# Side-chain edits in a minibinder against ribonuclease VapC

The target is an archaeal ribonuclease, VapC.

Target sequence: MIIIDTDILIEIFDKKSEKGAEALKRVLESGEDISITAINLHEILYGLQKYAKPVMEVLRLPVLSYTKRDASLSAKIELEAESRGLPIRRTDAMIASIAINNGASLYTLDIKHFKPLEALGLKLFP

Starting binder: SEKEVKKEYQLQLMRLLSGNLAMLIRHPNLRKRMVKKIREAEEKLEREGYTKEGVREVMRELRDLFEELREEARKEEAAEAKQ

Folding the sequences together gives this model.
Amino acid sequence: MIIIDTDILIEIFDKKSEKGAEALKRVLESGEDISITAINLHEILYGLQKYAKPVMEVLRLPVLSYTKRDASLSAKIELEAESRGLPIRRTDAMIASIAINNGASLYTLDIKHFKPLEALGLKLFP
Amino acid sequence: SEKEVKKEYQLQLMRLLSGNLAMLIRHPNLRKRMVKKIREAEEKLEREGYTKEGVREVMRELRDLFEELREEARKEEAAEAKQ
């Protein structure tokens, strides 16, 4: 399973960029199951609706919930990252917990914020 | 300006893929057919060069395939809903 991060969703649905086209092709060619998280959904819907852009296709994507189990792991990830001095946002920890608990790889352009979380069990899609 | 025509192709493909992404996620067999057709189309364009006529022909074929895939997906989803 591949989880598509918000920055890639922006390239696909907002900017409609060449980078978004490449990302789509890579994900579709992988043969993997594809999803986003509820955190990613919140972020992309906010960005699209702020500029009155269509949201229909994003709303049709499969979405993984942020559950009690994810919240428990997310808090642990955030505290552990802080103790190691890692640059982390709370939403990064939340997305990472969902990915880990679902056995998924995260596809992101934000390597700086997510790469350090590999030490805590996150897998990155290459 | 072959580079400009290639960029125009990539943008048209992006719009087609993004508009059908949820269907392709839900129907892996239809996704395989689409990926194969895109690969064949791009091989043809790389071999013959990115011309406006070549891109127009390839895009017509890709749109026709997506129309077929959308109909097949609709039929599969309707059959699943009856179960």
């Amino acid at each position: 399973m591949i989880i598509i991060d918000t920055d890639i969703l922006i390239e696909i649905f907002d900017k409609k960029s060449e980078k978004g086209a490449e990302a789509l092709k890579r994900v579709l060619e992988s043969g993997e199951d594809i999803s986003i998280t509820a955190i990613n959904l919140h972020e992309i819907l906010y960005g699209l609706q702020k500029y009155a852009k269509p949201v229909m296709e994003v709303l049709r994507l499969p979405v993984l919930s942020y559950t009690k189990r994810d919240a428990s792991l997310s808090a642990k990830i955030e505290l552990e990252a802080e103790s190691r001095g890692l640059p982390i946002r709370r939403t990064d920890a939340m997305i990472a917990s969902i990915a880990i608990n679902n056995g998924a790889s995260l596809y992101t352009l934000d390597i700086k914020h997510f790469k350090p979380l590999e030490a805590l069990g996150l897998k990155l899609f290459p | 300006s072959e580079k400009e025509v290639k960029k125009e192709y990539q943008l048209q493909l992006m719009r087609l893929l993004s508009g059908n992404l949820a269907m392709l996620i839900r129907h892996p067999n239809l996704r395989k057919r689409m990926v194969k057709k895109i690969r064949e189309a791009e091989e043809k364009l790389e071999r013959e060069g990115y011309t406006k006529e070549g891109v127009r022909e390839v895009m017509r074929e890709l749109r026709d395939l997506f129309e077929e895939l959308r109909e097949e997906a609709r039929k599969e989803e309707a059959a699943e809903a009856k179960q």

All structures and outcomes here come from computation, and none has been measured in a laboratory.

## S18M

Q: What happens when S18, in the binder's first helix, becomes methionine?

A: Predicted binding is sharply reduced. Serine rests against target F13, whereas methionine lies against target K16, and binder M14 loses its contacts with target G20 and L24. The longer side chain may not fit here. The starting design remains the reference.

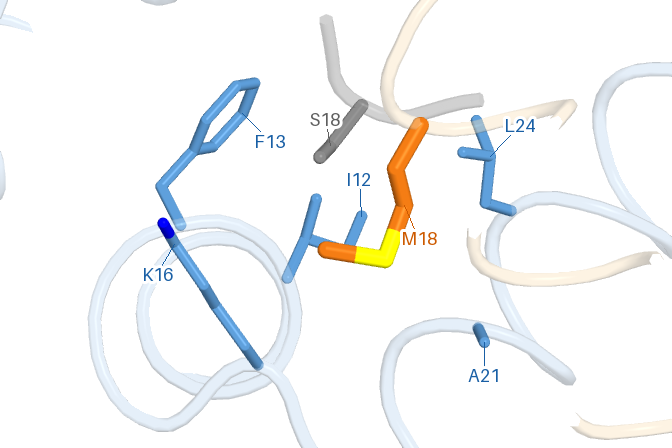
S18M near target F13, K16 and L24, with the old side chain gray, the new one orange and target residues blue. Here and below, any dashes link polar atoms that lie close in one sampled model; the discussion ignores those that don't recur across predictions.

## G19R

Q: How does arginine fare in place of the neighboring G19?

A: Predicted binding is essentially unchanged. Glycine only grazes target E57, and arginine merely brushes target E57 and R60. Binder R26 loses its hydrogen bond to the target's R60 backbone, at no evident cost. The reference stays.

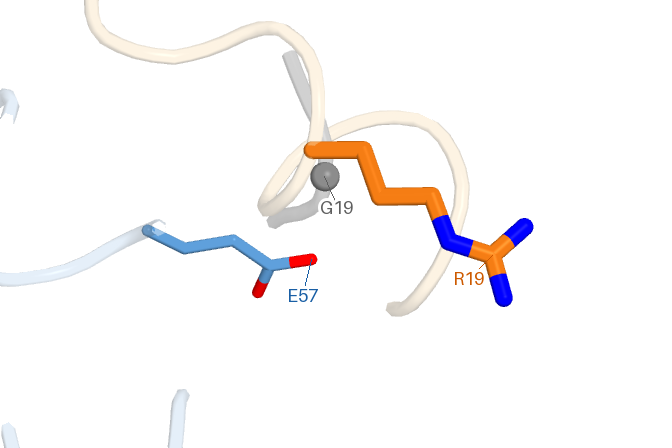
G19R beside target E57.

## S18V

Q: What if binder S18 becomes valine?

A: The mutant is predicted to bind about as well as the reference. Compact valine keeps the contact with target F13 and adds target E57, while binder M14 loses target L24. The edit is not kept.

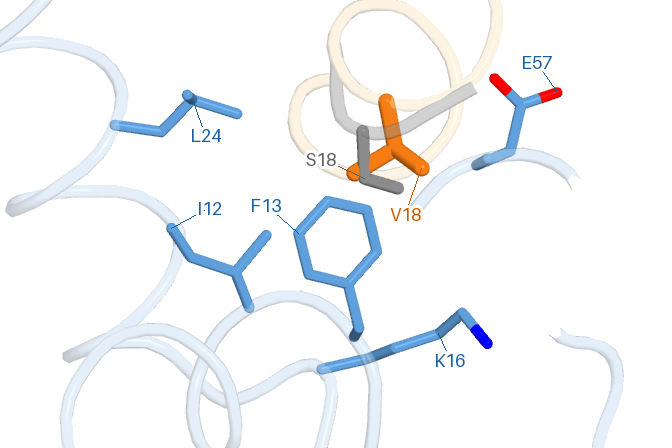
S18V with target F13, L24 and E57.

## R15E

Q: What does reversing the charge of R15, in the binder's first helix, do?

A: It gives a predicted gain. Arginine has no steady partner, but glutamate forms a salt bridge with target K16. That attraction probably outweighs the loss of binder R26's hydrogen bond to the target's R60 backbone. R15E becomes the reference.

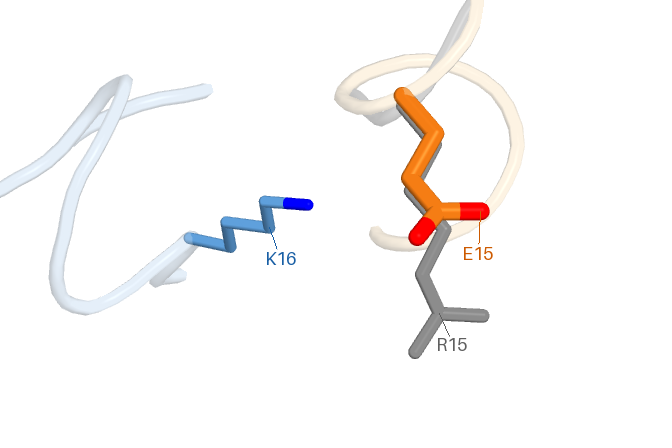
R15E beside target K16.

## S18E

Q: With R15E in place, how does glutamate do at binder position 18?

A: This mutant is a far poorer predicted binder, and the reference stands. Glutamate keeps the contact with target F13 and even adds a salt bridge to target K16, so the contacts do not explain the result. Taken with methionine and valine, it suggests that only short side chains fit.

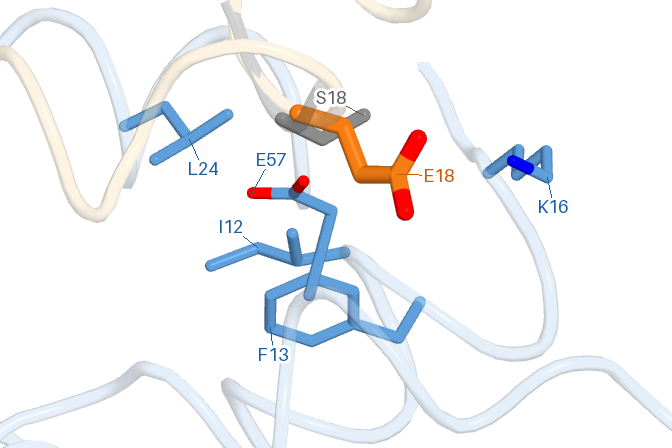
S18E with target F13 and K16.

## K7H

Q: What follows when K7, early in the binder's first helix, becomes histidine?

A: There is no appreciable predicted change. Both side chains lie against target E18, and the hydrogen bond that histidine adds to it brings no clear benefit. The reference keeps lysine.

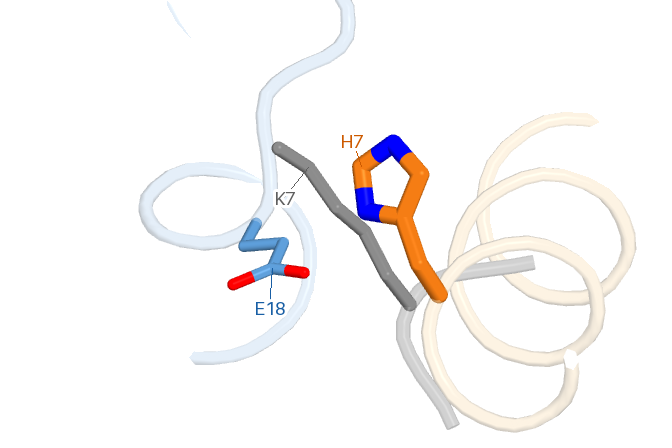
K7H beside target E18.

## M14N

Q: What about exchanging M14, in the same helix, for a smaller, polar asparagine?

A: Predicted binding is improved. Methionine touches target I12, K16, G20, A21 and L24. Asparagine keeps K16 and A21 and hydrogen-bonds to the target's S17 backbone, while binder Q10 and L11 settle against target E18 and S17, respectively. A short polar group may let the helix sit more snugly against this loop. The reference is now M14N/R15E.

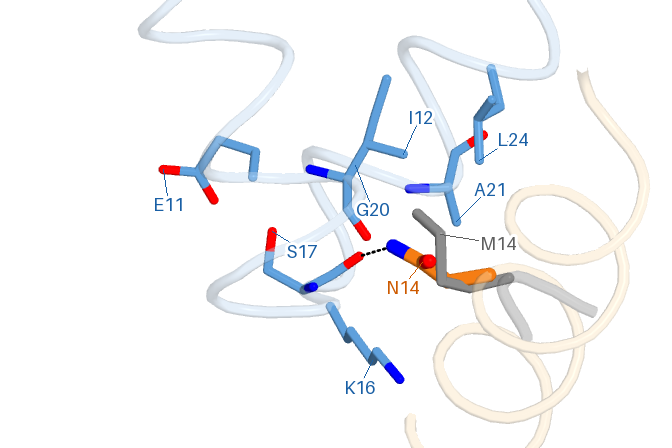
M14N among target I12, K16, S17, G20, A21 and L24.

## I38E

Q: In the binder's second helix, what does glutamate do in place of I38?

A: Predicted binding stays about level. Isoleucine hardly reaches target K25, and glutamate sits near the like charge of target E29. Binder R31 gains hydrogen bonds to the backbone of target V27 and L28 and touches target G31, perhaps offsetting the repulsion. The edit is set aside.

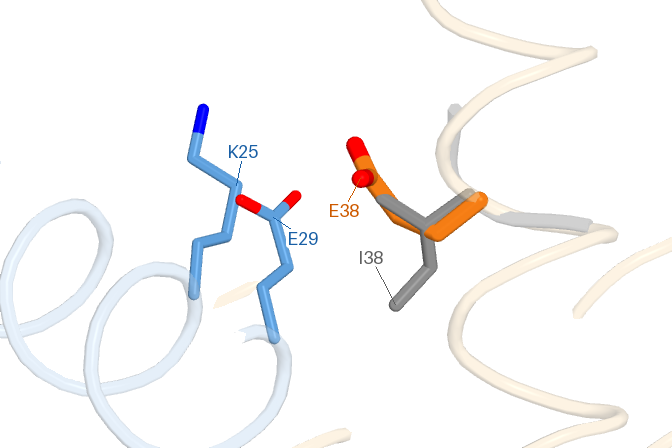
I38E with target K25 and E29.

## E42Q

Q: Suppose binder E42, a turn further along, becomes glutamine?

A: The mutant is predicted to bind worse. Glutamate lies against target K25 and forms a salt bridge with it, while neutral glutamine scarcely reaches it. New backbone hydrogen bonds elsewhere apparently cannot replace the charge pair, and E42 stays.

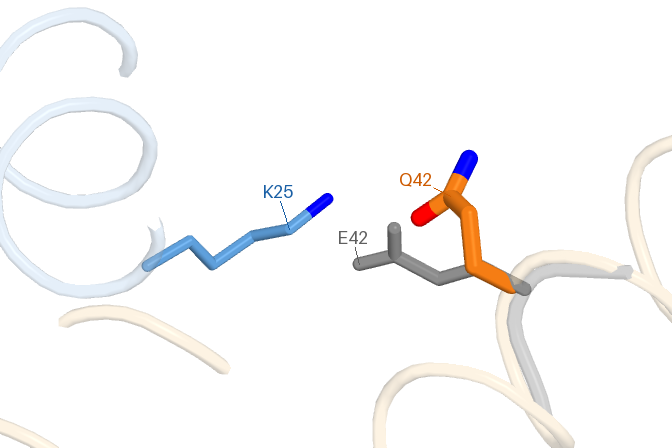
E42Q beside target K25.

## E42D

Q: And aspartate at the same position?

A: Predicted binding is much the same as the reference's. Though shorter, aspartate preserves the salt bridge to target K25, which suggests that charge matters more here than length. The reference retains glutamate.

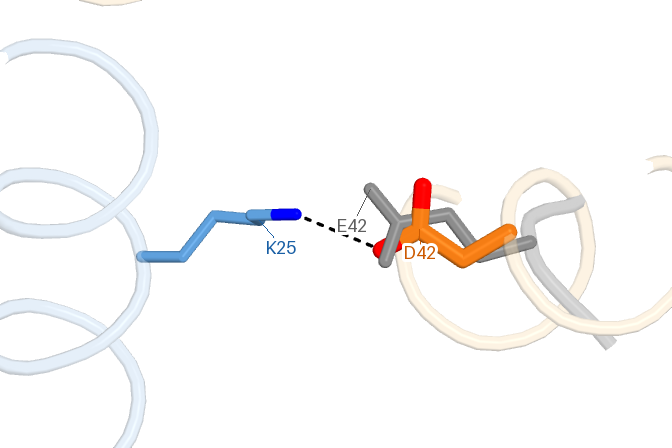
E42D beside target K25.

## E42M

Q: How does methionine compare there?

A: It brings a large predicted loss and is dropped. The salt bridge to target K25 disappears, and binder Q10, L11 and L13 lose their contacts with target E18, S17 and K25, respectively. The variants together point to a need for negative charge at position 42.

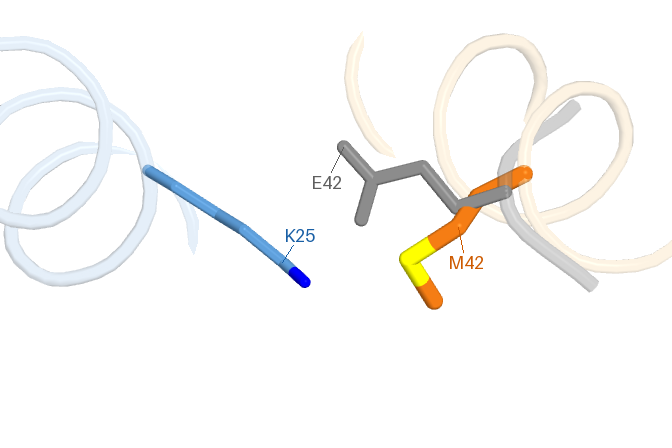
E42M beside target K25.

## Q10L

Q: Back in the first helix, what if binder Q10 becomes leucine?

A: This is a better predicted binder. Glutamine rests against target E18, and leucine reaches target A21 as well, probably a good match for that small nonpolar side chain. Binder R31 also gains contacts with target V27, L28 and G31, though these appear without benefit in other mutants. Q10L/M14N/R15E becomes the reference.

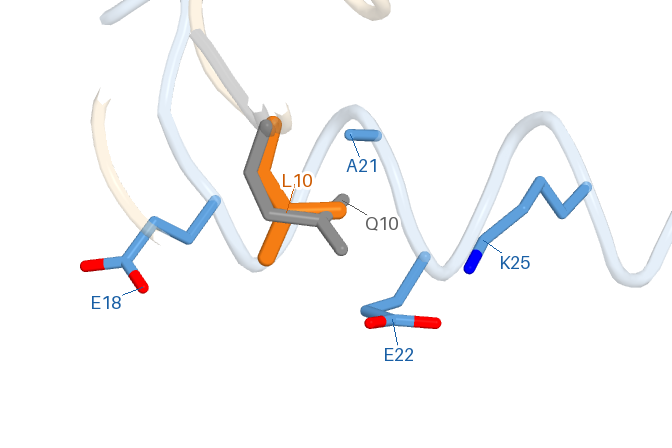
Q10L with target E18, A21, E22 and K25.

## G19A

Q: What does alanine do in place of binder G19?

A: It leaves predicted binding effectively unchanged. Alanine generally favors helices, but like glycine it only skims target E57. As with arginine, the position seems peripheral to the interface, and glycine stays.

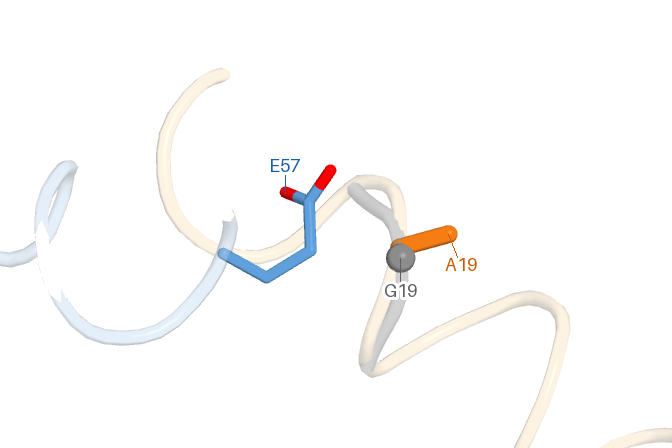
G19A beside target E57.

## I25K

Q: How does lysine fare at I25, late in the binder's first helix?

A: Predicted binding is reduced. Isoleucine nestles against target I34 and P62. Lysine keeps P62 and forms a salt bridge with target D33, but gives up I34, and binder L21 loses target F13. Nonpolar packing seems worth more here than the charge pair, and the reference holds.

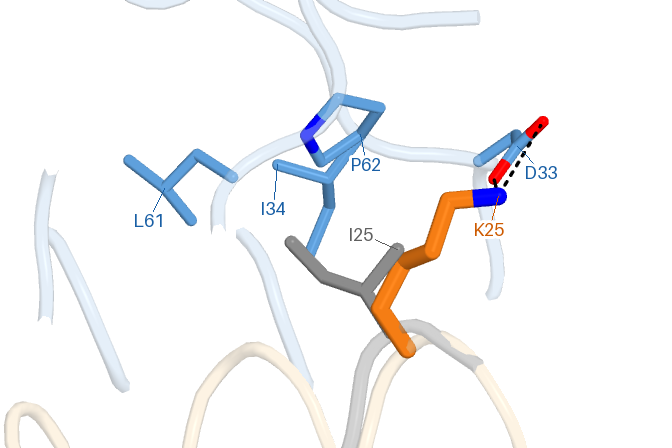
I25K with target D33, I34, L61 and P62.

## A22V

Q: What if binder A22, a turn earlier, grows into valine?

A: The result is neither a predicted gain nor a loss. Valine keeps alanine's contact with target R60 and adds L61. Meanwhile binder L21 loses target L28, and binder R31 loses its hydrogen bonds to target V27 and L28. These changes may cancel, and alanine stays.

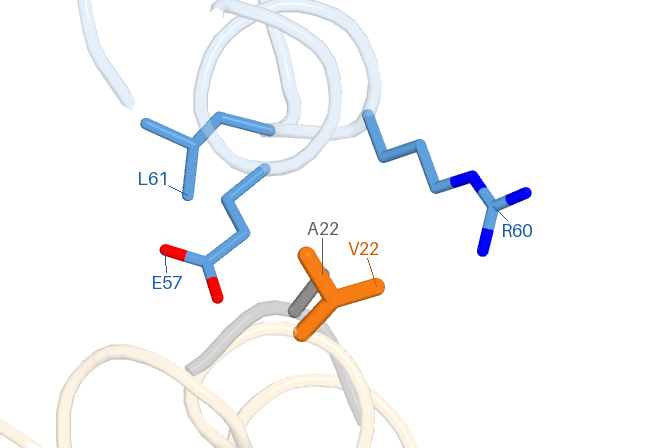
A22V with target E57, R60 and L61.

## L17D

Q: What happens when L17, in the binder's first helix, becomes aspartate?

A: The mutant is a poorer predicted binder. Aspartate still meets target L24 and L28, but placing a charge against leucines is probably costly. Despite new backbone hydrogen bonds elsewhere, binder L10 loses target E18 and A21, and binder N14 loses target K16. Leucine is retained.

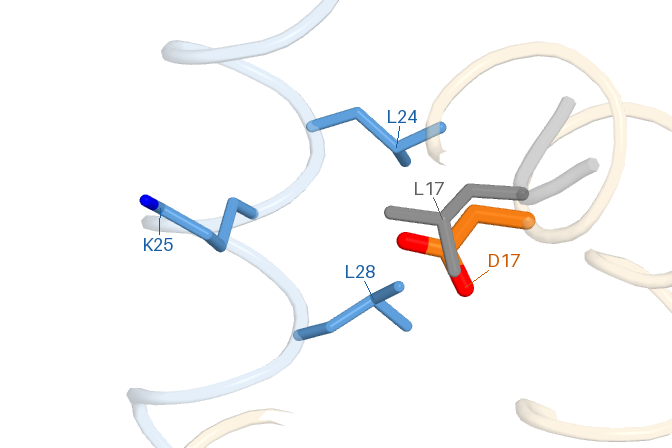
L17D with target L24, K25 and L28.

## What VapC wants from a binder

The best design in the series is Q10L/M14N/R15E, which is predicted to bind far better than the start and has a confidently modelled interface.

Final sequence: SEKEVKKEYLLQLNELLSGNLAMLIRHPNLRKRMVKKIREAEEKLEREGYTKEGVREVMRELRDLFEELREEARKEEAAEAKQ

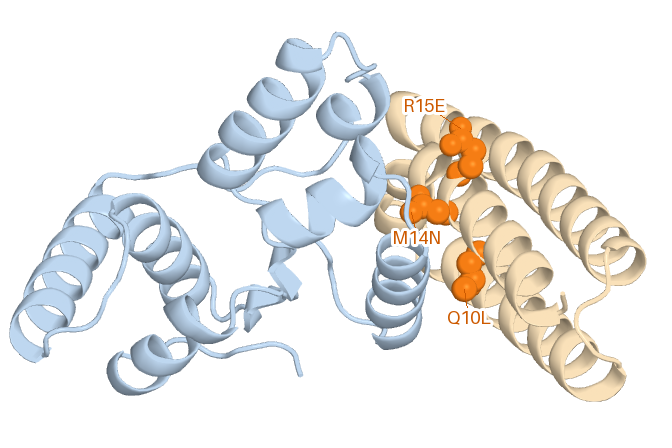
The final complex, with the target pale blue, the binder pale orange and the side chains of Q10L/M14N/R15E as orange spheres.

The predictions favor a nonpolar center, with binder L17, L21 and L24 against the patch formed by target F13, L24, L28 and L61, and binder I25 against target I34 and P62. From the second helix, binder R31 and V35 also cover target L28, and R31 hydrogen-bonds to the nearby target backbone.

Around that center, they favor leucine at binder position 10 against target A21, a short polar asparagine at 14 bonding to the backbone of target E11 and S17, and acidic side chains at 15 and 42 facing target K16 and K25. Binder positions 7, 19, 22 and 38 tolerate the edits tried.

They disfavor long side chains at binder position 18, a neutral residue at 42, and the charges tried at 17 and 25. An added salt bridge appears to help only where the side chain fits and leaves the nonpolar packing intact.